The target is a SPOUT methyltransferase from Peptostreptococcaceae.

Target sequence: MNITIYQKRINNELFKPLKTEYINRIKKYCNINIQNEIFSIQNKQYFIRISKKANTISSTDFADKISSILTSGYSNIVFLTGDIISSHDDFEISVTKLKTSYEMEIIMLLEQIYRAFKINNNEVYHK

Starting nanobody, numbered sequentially along the chain: DVQLQASGGGSVQAGGSLRLSCVASQNLSRFDEMGWYRQVPGSQRERVALIFKSITNYAGSVEGRFTISRDNAKNSIYLQMNNLKPEDSAVYYCRALRGQSYWGQGTQVTVSS

Predicted starting complex, target first:
Amino acid sequence: MNITIYQKRINNELFKPLKTEYINRIKKYCNINIQNEIFSIQNKQYFIRISKKANTISSTDFADKISSILTSGYSNIVFLTGDIISSHDDFEISVTKLKTSYEMEIIMLLEQIYRAFKINNNEVYHK
Amino acid sequence: DVQLQASGGGSVQAGGSLRLSCVASQNLSRFDEMGWYRQVPGSQRERVALIFKSITNYAGSVEGRFTISRDNAKNSIYLQMNNLKPEDSAVYYCRALRGQSYWGQGTQVTVSS
Repeated sequence: MNITIYQKRINNELFKPLKTEYINRIKKYCNINIQNEIFSIQNKQYFIRISKKANTISSTDFADKISSILTSGYSNIVFLTGDIISSHDDFEISVTKLKTSYEMEIIMLLEQIYRAFKINNNEVYHK
Repeated sequence: DVQLQASGGGSVQAGGSLRLSCVASQNLSRFDEMGWYRQVPGSQRERVALIFKSITNYAGSVEGRFTISRDNAKNSIYLQMNNLKPEDSAVYYCRALRGQSYWGQGTQVTVSS
């Protein structure tokens, strides 16, 4: 199971340690990588667009969505962020309706991915 | 076994409206996702609209003109298609997702100018 996040380049070093922390937490559950350019599309990818115009999603519904994709035979979940162009999107959500920096949006996405895996594995997270 | 029955296609002039219906043989609560796809000969099926929980998504080309909805009591989803354009002409398929995709029979929509 692979997760790929396509993001714009970020030059703000203040976010790097936090991104690394969440990536390391997610690695307990799946392979995860962050890339700046879309390569040729491979087997069984499910594309999720992150945008401010889409509906927001609850953490439990996001976890259910991740589980649904996994049980439907997809081997990769691909998150498209910022202005990254793709030939198609399978699903589209907003992390928050609030205006945030792009870097904060990426951190929020990573935290929600981690939370989704905790939920789907029936692991308790602190209230 | 899951069966989906799509209906409501037909011919309409540009600017017109059609409403597609898809009836499932099981309660809609058993599916993770339901939606409408369309296919023009020689092309891949493309997503038109979908429902997942309270979230609806639309292809950019139909946003603002098409509305997907569900009626759990009738085990049905619908696609209201307004302001139809010739490029909307296609075979429309309903799909339900649970462990695998289940597809209805296609229903032809033809939009003439």

Every structure and binding outcome here is a computed prediction, and nothing has been measured.

Trial 1 puts tryptophan in place of the binder's Glu33 (CDR1) and isoleucine in place of Lys53 (CDR2). Glu33 hydrogen-bonds to target Tyr46 and forms a salt bridge with Lys65, while Lys53 pairs with target Asp61 and Asp64. With both replacements, the nanobody is predicted to bind far worse, and no reliable pose emerges. Losing charge pairs in two loops is a plausible cause.

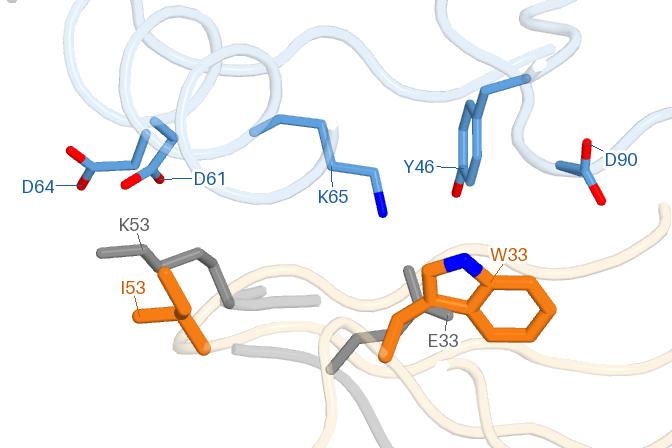
Tryptophan in place of Glu33 and isoleucine in place of Lys53, with old side chains gray, new ones orange, and target Tyr46, Asp61, Asp64 and Lys65 blue. These views use one predicted model apiece and draw its polar contacts as dashes; only those that persist from model to model count as bonds in the text.

Trial 2 tries leucine in place of Asp32, which hydrogen-bonds to target Ser68, and histidine in place of Phe52, which rests against target Asp61, Asp64, Lys65 and Phe91. Predicted binding worsens sharply. The pose shifts: Leu32 reaches target Tyr46, Ser68, Ile69, Ser72 and Tyr74, and His52 hydrogen-bonds to Lys65 and Ser68 but leaves Phe91. Binder Lys53 also loses target Asp61. The new contacts apparently cannot make up for the disturbed CDR2 fit.

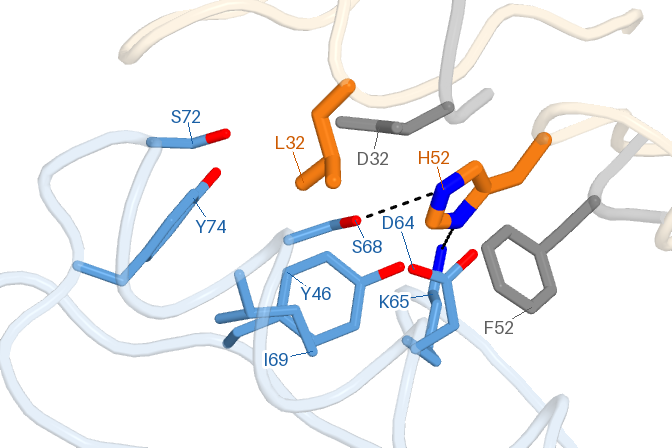
Histidine in place of Phe52 and leucine in place of Asp32, with target Tyr46, Lys65, Ser68 and Tyr74.

Trial 3 has only isoleucine in place of Glu33, the partner of target Tyr46 and Lys65. One would expect this variant to bind much more weakly than the starting design. It cannot be placed on the target with confidence, probably because a hydrocarbon supplies neither the hydrogen bond nor the negative charge.

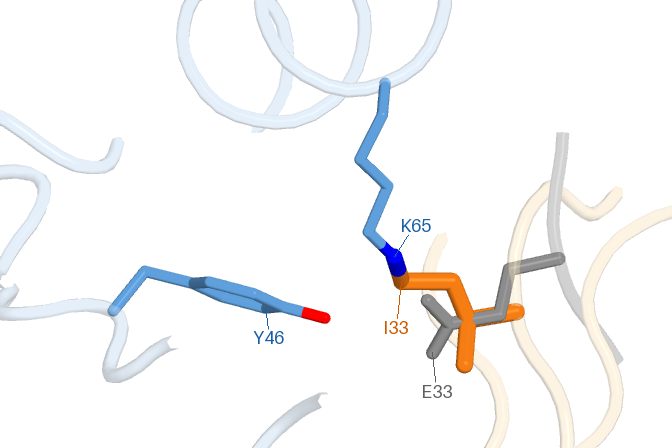
Isoleucine in place of Glu33, with target Tyr46 and Lys65.

Trial 4 puts serine in place of Arg30 (CDR1) and glutamate in place of Ser101 (CDR3). Neither original residue touches the target consistently. The pair leaves the modelled hold tighter, and both are carried forward. Glu101 forms a salt bridge with target Lys44 and a hydrogen bond to Tyr74. In the framework, Tyr37 gains a hydrogen bond to target Asp90, and Arg47 a salt bridge with target Asp89. The new charge pairs may help, though this trial cannot separate the two replacements.

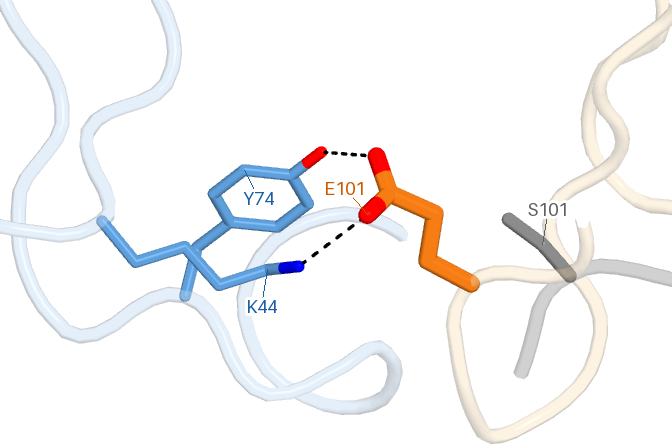
Glutamate in place of Ser101, with target Lys44 and Tyr74.

Trial 5 tries tryptophan in place of Phe52, which lies against target Asp61, Asp64, Lys65 and Phe91. The model suggests that affinity stays about where it was, so phenylalanine remains. The larger ring meets the same residues, which implies room for another large aromatic but little to gain from it.

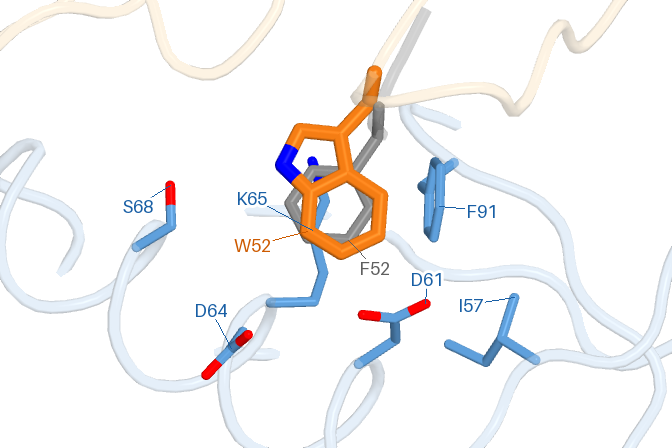
Tryptophan in place of Phe52, with target Asp61, Asp64, Lys65 and Phe91.

Trial 6 puts glycine in place of Glu101, the link to target Lys44 and Tyr74. With glycine there, the nanobody is predicted to bind worse than the best design so far. Gly101 makes no lasting contact, and the binder's Glu33, Tyr37 and Arg47 each lose a polar interaction. The acid therefore seems to help in its own right, perhaps also by steadying the wider interface.

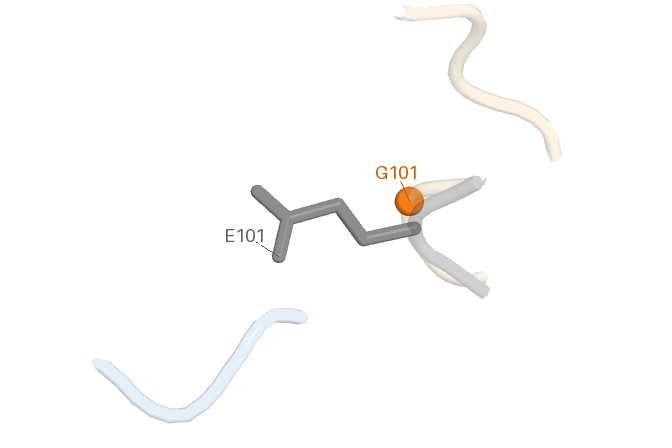
Glycine in place of Glu101, with the old binder laid onto the new pose.

Trial 7 combines leucine in place of Phe52, which spans the target's Asp61 to Lys65 stretch and Phe91, with tyrosine in place of Arg95 (CDR3), which hydrogen-bonds to target Tyr74. Computed binding worsens greatly. Leu52 keeps only Phe91, and Tyr95 finds no regular partner. Leucine may be too small to reach across from strand to helix, but the missing arginine could matter as much.

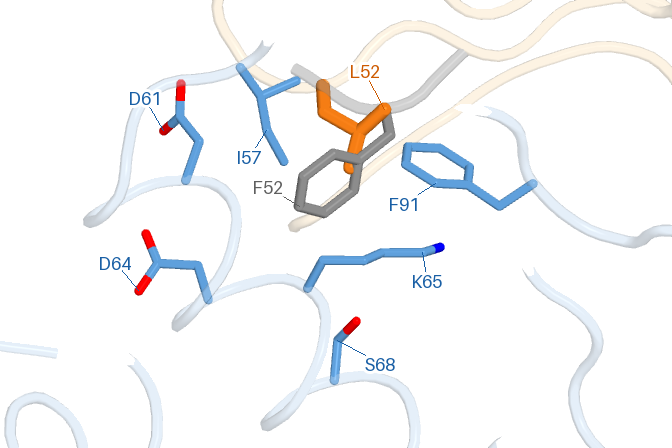
Leucine in place of Phe52, with target Asp61, Asp64, Lys65 and Phe91.

Trial 8 puts glycine in place of Leu97, a CDR3 residue leaning on target Ser72. One would expect this variant to bind about as tightly as the best design so far, which keeps its leucine. The Ser72 contact disappears, and binder Ile55 picks up target Asn55. Leucine against a small polar residue probably contributes little, though it is unclear why the accompanying loss of hydrogen bonds from binder Glu33 and Tyr37 is tolerated.

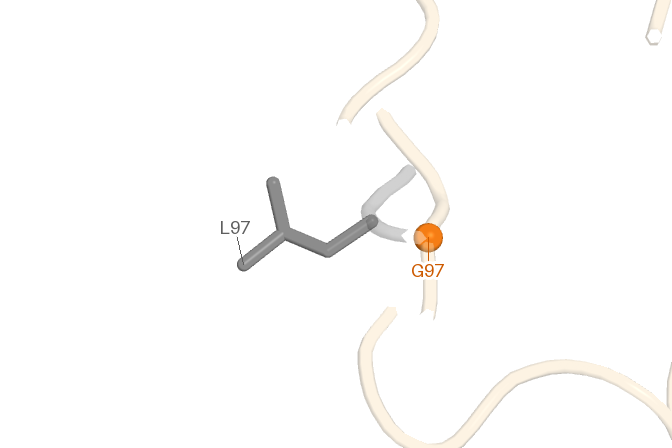
Glycine in place of Leu97, with the old binder laid onto the new pose.

Trial 9 has threonine in place of Asp32, which touches target Ser68, and tryptophan in place of Tyr58, which grazes target Glu92. These leave the predicted hold roughly as it was, and neither is kept. Thr32 adds a hydrogen bond to Ser68, while Trp58 has no consistent contact. The added bond may simply trade against one to water.

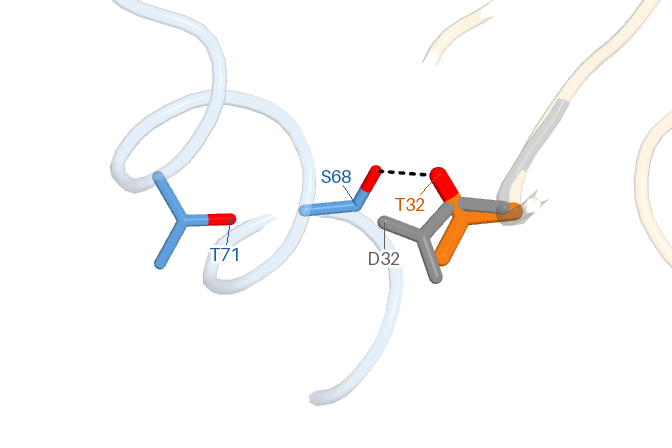
Threonine in place of Asp32, with target Ser68 and Thr71.

Trial 10 puts tryptophan in place of Glu33, which engages target Tyr46 and Lys65, and tyrosine in place of Glu101, which engages target Lys44 and Tyr74. The model suggests that affinity is far lower than before, and it offers no dependable pose. A likely reason is that neither aromatic can balance a lysine's charge.

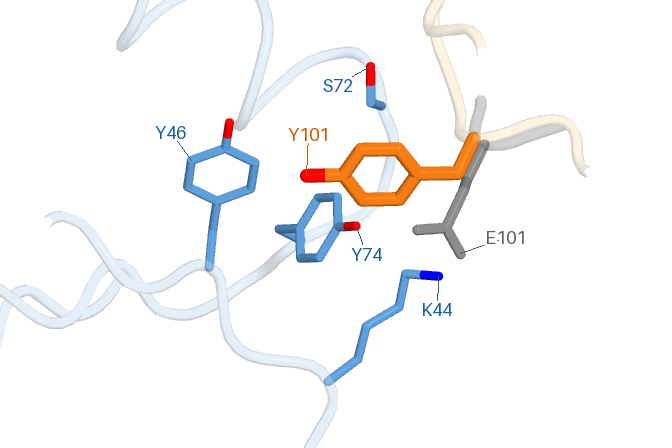
Tyrosine in place of Glu101, laid onto the earlier design's pose, with target Lys44, Tyr46, Ser72 and Tyr74.

Trial 11 tries alanine in place of Asn57 (CDR2) and histidine in place of Gln100 (CDR3). Asn57 sits against target Phe91 and Glu92 and hydrogen-bonds to the Glu92 backbone, while Gln100 brushes target Thr71 and Ser72. With both in place, the nanobody is expected to bind worse. Ala57 retains only Phe91, and His100 just skims Ser72. Losing the bond to the target's strand could explain this, although neither replacement is tested alone.

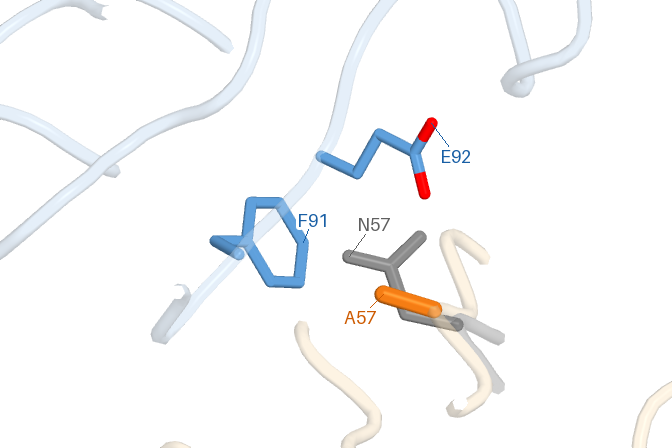
Alanine in place of Asn57, with target Phe91 and Glu92.

Trial 12 puts isoleucine in place of the binder's Thr56, whose backbone hydrogen-bonds to target Asn55. Predicted binding improves, and the replacement is kept. Ile56 only grazes Asn55, so the contacts do not explain the gain.

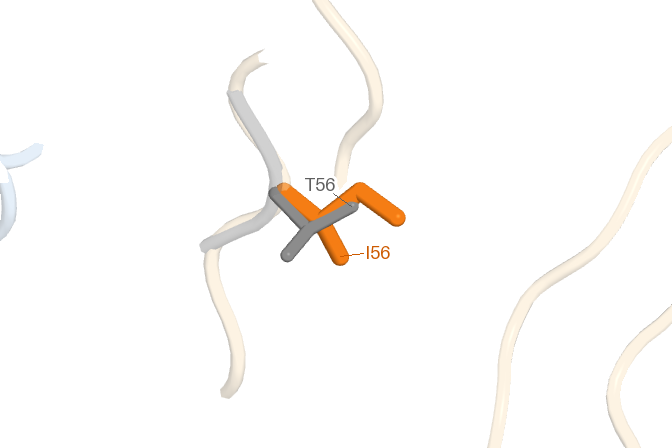
Isoleucine in place of the binder's Thr56.

Trial 13 has glycine in place of Gln100, which lightly touches target Thr71 and Ser72. One would expect this variant to bind more tightly than the best design so far, and it is carried forward. Its faint contacts are unchanged. Glycine might let CDR3 settle more comfortably, but that is a guess.

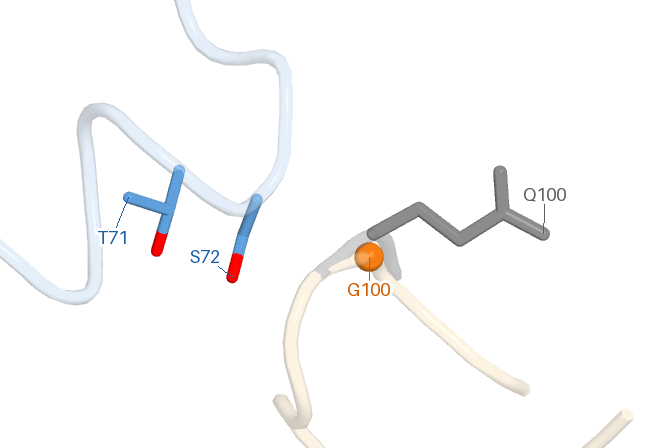
Glycine in place of Gln100, with target Thr71 and Ser72.

Trial 14 tries aspartate in place of Glu101, the partner of target Lys44 and Tyr74. This leaves the modelled hold about as it was, so glutamate stays. Asp101 preserves both the salt bridge and the hydrogen bond, suggesting that the carboxylate matters more than its reach.

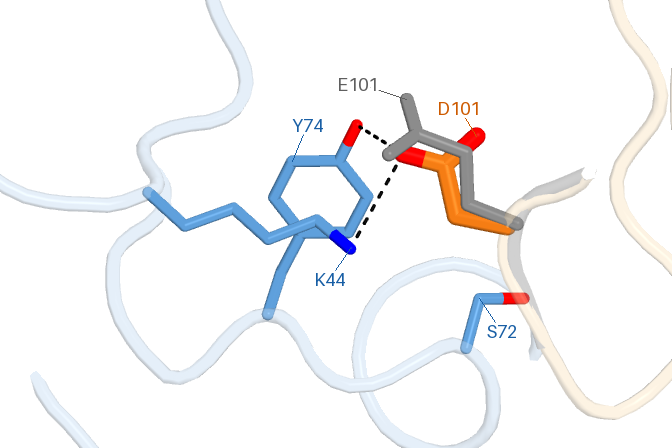
Aspartate in place of Glu101, with target Lys44, Ser72 and Tyr74.

Trial 15 puts methionine in place of Ile55, which nestles against target Ile57 and Phe91, and lysine in place of Asn57, which contacts target Phe91 and bonds to the Glu92 backbone. Computed binding worsens markedly. Met55 keeps the same neighbours, while Lys57 swaps the backbone bond for a salt bridge with Glu92. Binder Tyr37 and Arg95 both lose their bonds to target Asp90. The new charge pair may be a poor substitute for those interactions, though methionine could share the blame.

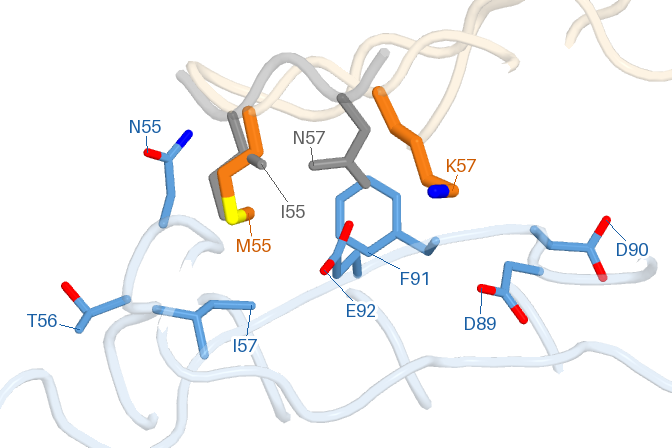
Lysine in place of Asn57 and methionine in place of Ile55, with target Ile57, Asp90, Phe91 and Glu92.

Trial 16 has tyrosine in place of Glu33, which bonds to target Tyr46 and Lys65, and methionine in place of Gly100, which skims target Thr71 and Ser72. The model suggests that affinity falls a long way. Tyr33 only brushes target Tyr46, Lys65 and Asp90, and Met100 makes no lasting contact. The lost carboxylate is the likeliest cause, in line with the other replacements at position 33.

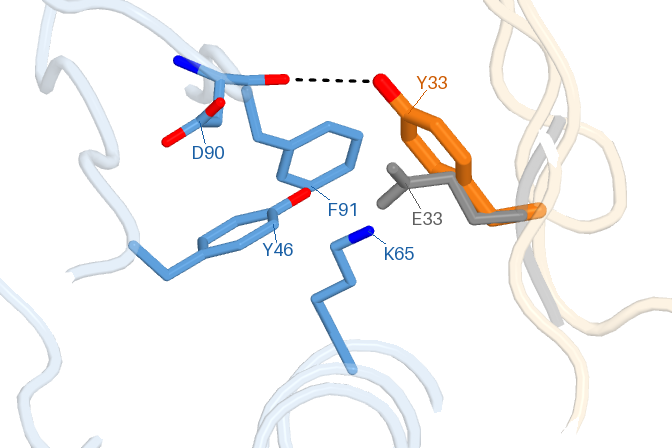
Tyrosine in place of Glu33, with target Tyr46, Lys65, Asp90 and Phe91.

The best design overall comes from trial 13 and carries Ser30, Ile56, Gly100 and Glu101. It is predicted to bind far better than the starting nanobody, with a confidently modelled interface.

Final sequence: DVQLQASGGGSVQAGGSLRLSCVASQNLSSFDEMGWYRQVPGSQRERVALIFKSIINYAGSVEGRFTISRDNAKNSIYLQMNNLKPEDSAVYYCRALRGGEYWGQGTQVTVSS

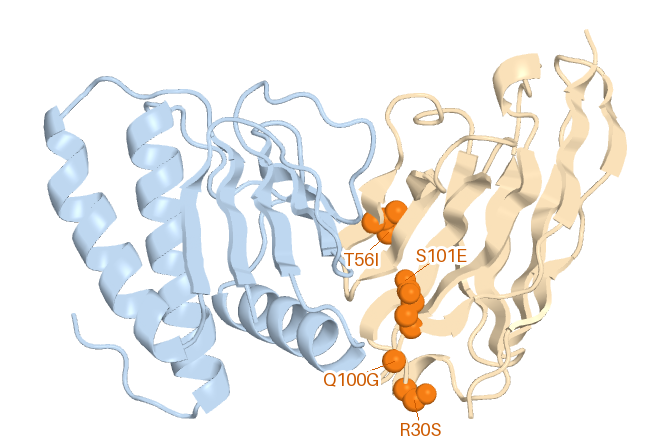
The whole final complex, with the target pale blue, the binder pale orange, and side chains that differ from the start as orange spheres.

The predictions favor a binder that offers an acid to each of the target's lysine and tyrosine pairs: Glu33 for Lys65 and Tyr46, and glutamate or aspartate at 101 for Lys44 and Tyr74. In CDR2 they favor a large aromatic at 52, Lys53 facing target Asp61 and Asp64, hydrophobic Ile55 against target Ile57 and Phe91, and Asn57 bonded to the target backbone, although much of that evidence comes from paired replacements. The binder's Tyr37, Arg47 and Arg95 add hydrogen bonds and positive charge around target Asp89 and Asp90.

Isoleucine at binder position 56 and glycine at 100 are favored despite minimal contact, while position 97 tolerates losing its side chain. The predictions argue most clearly against hydrophobic or aromatic residues at 33 and against removing the acid at 101. More tentatively, they discourage shrinking residue 52 or giving up the hydrogen bond from Asn57.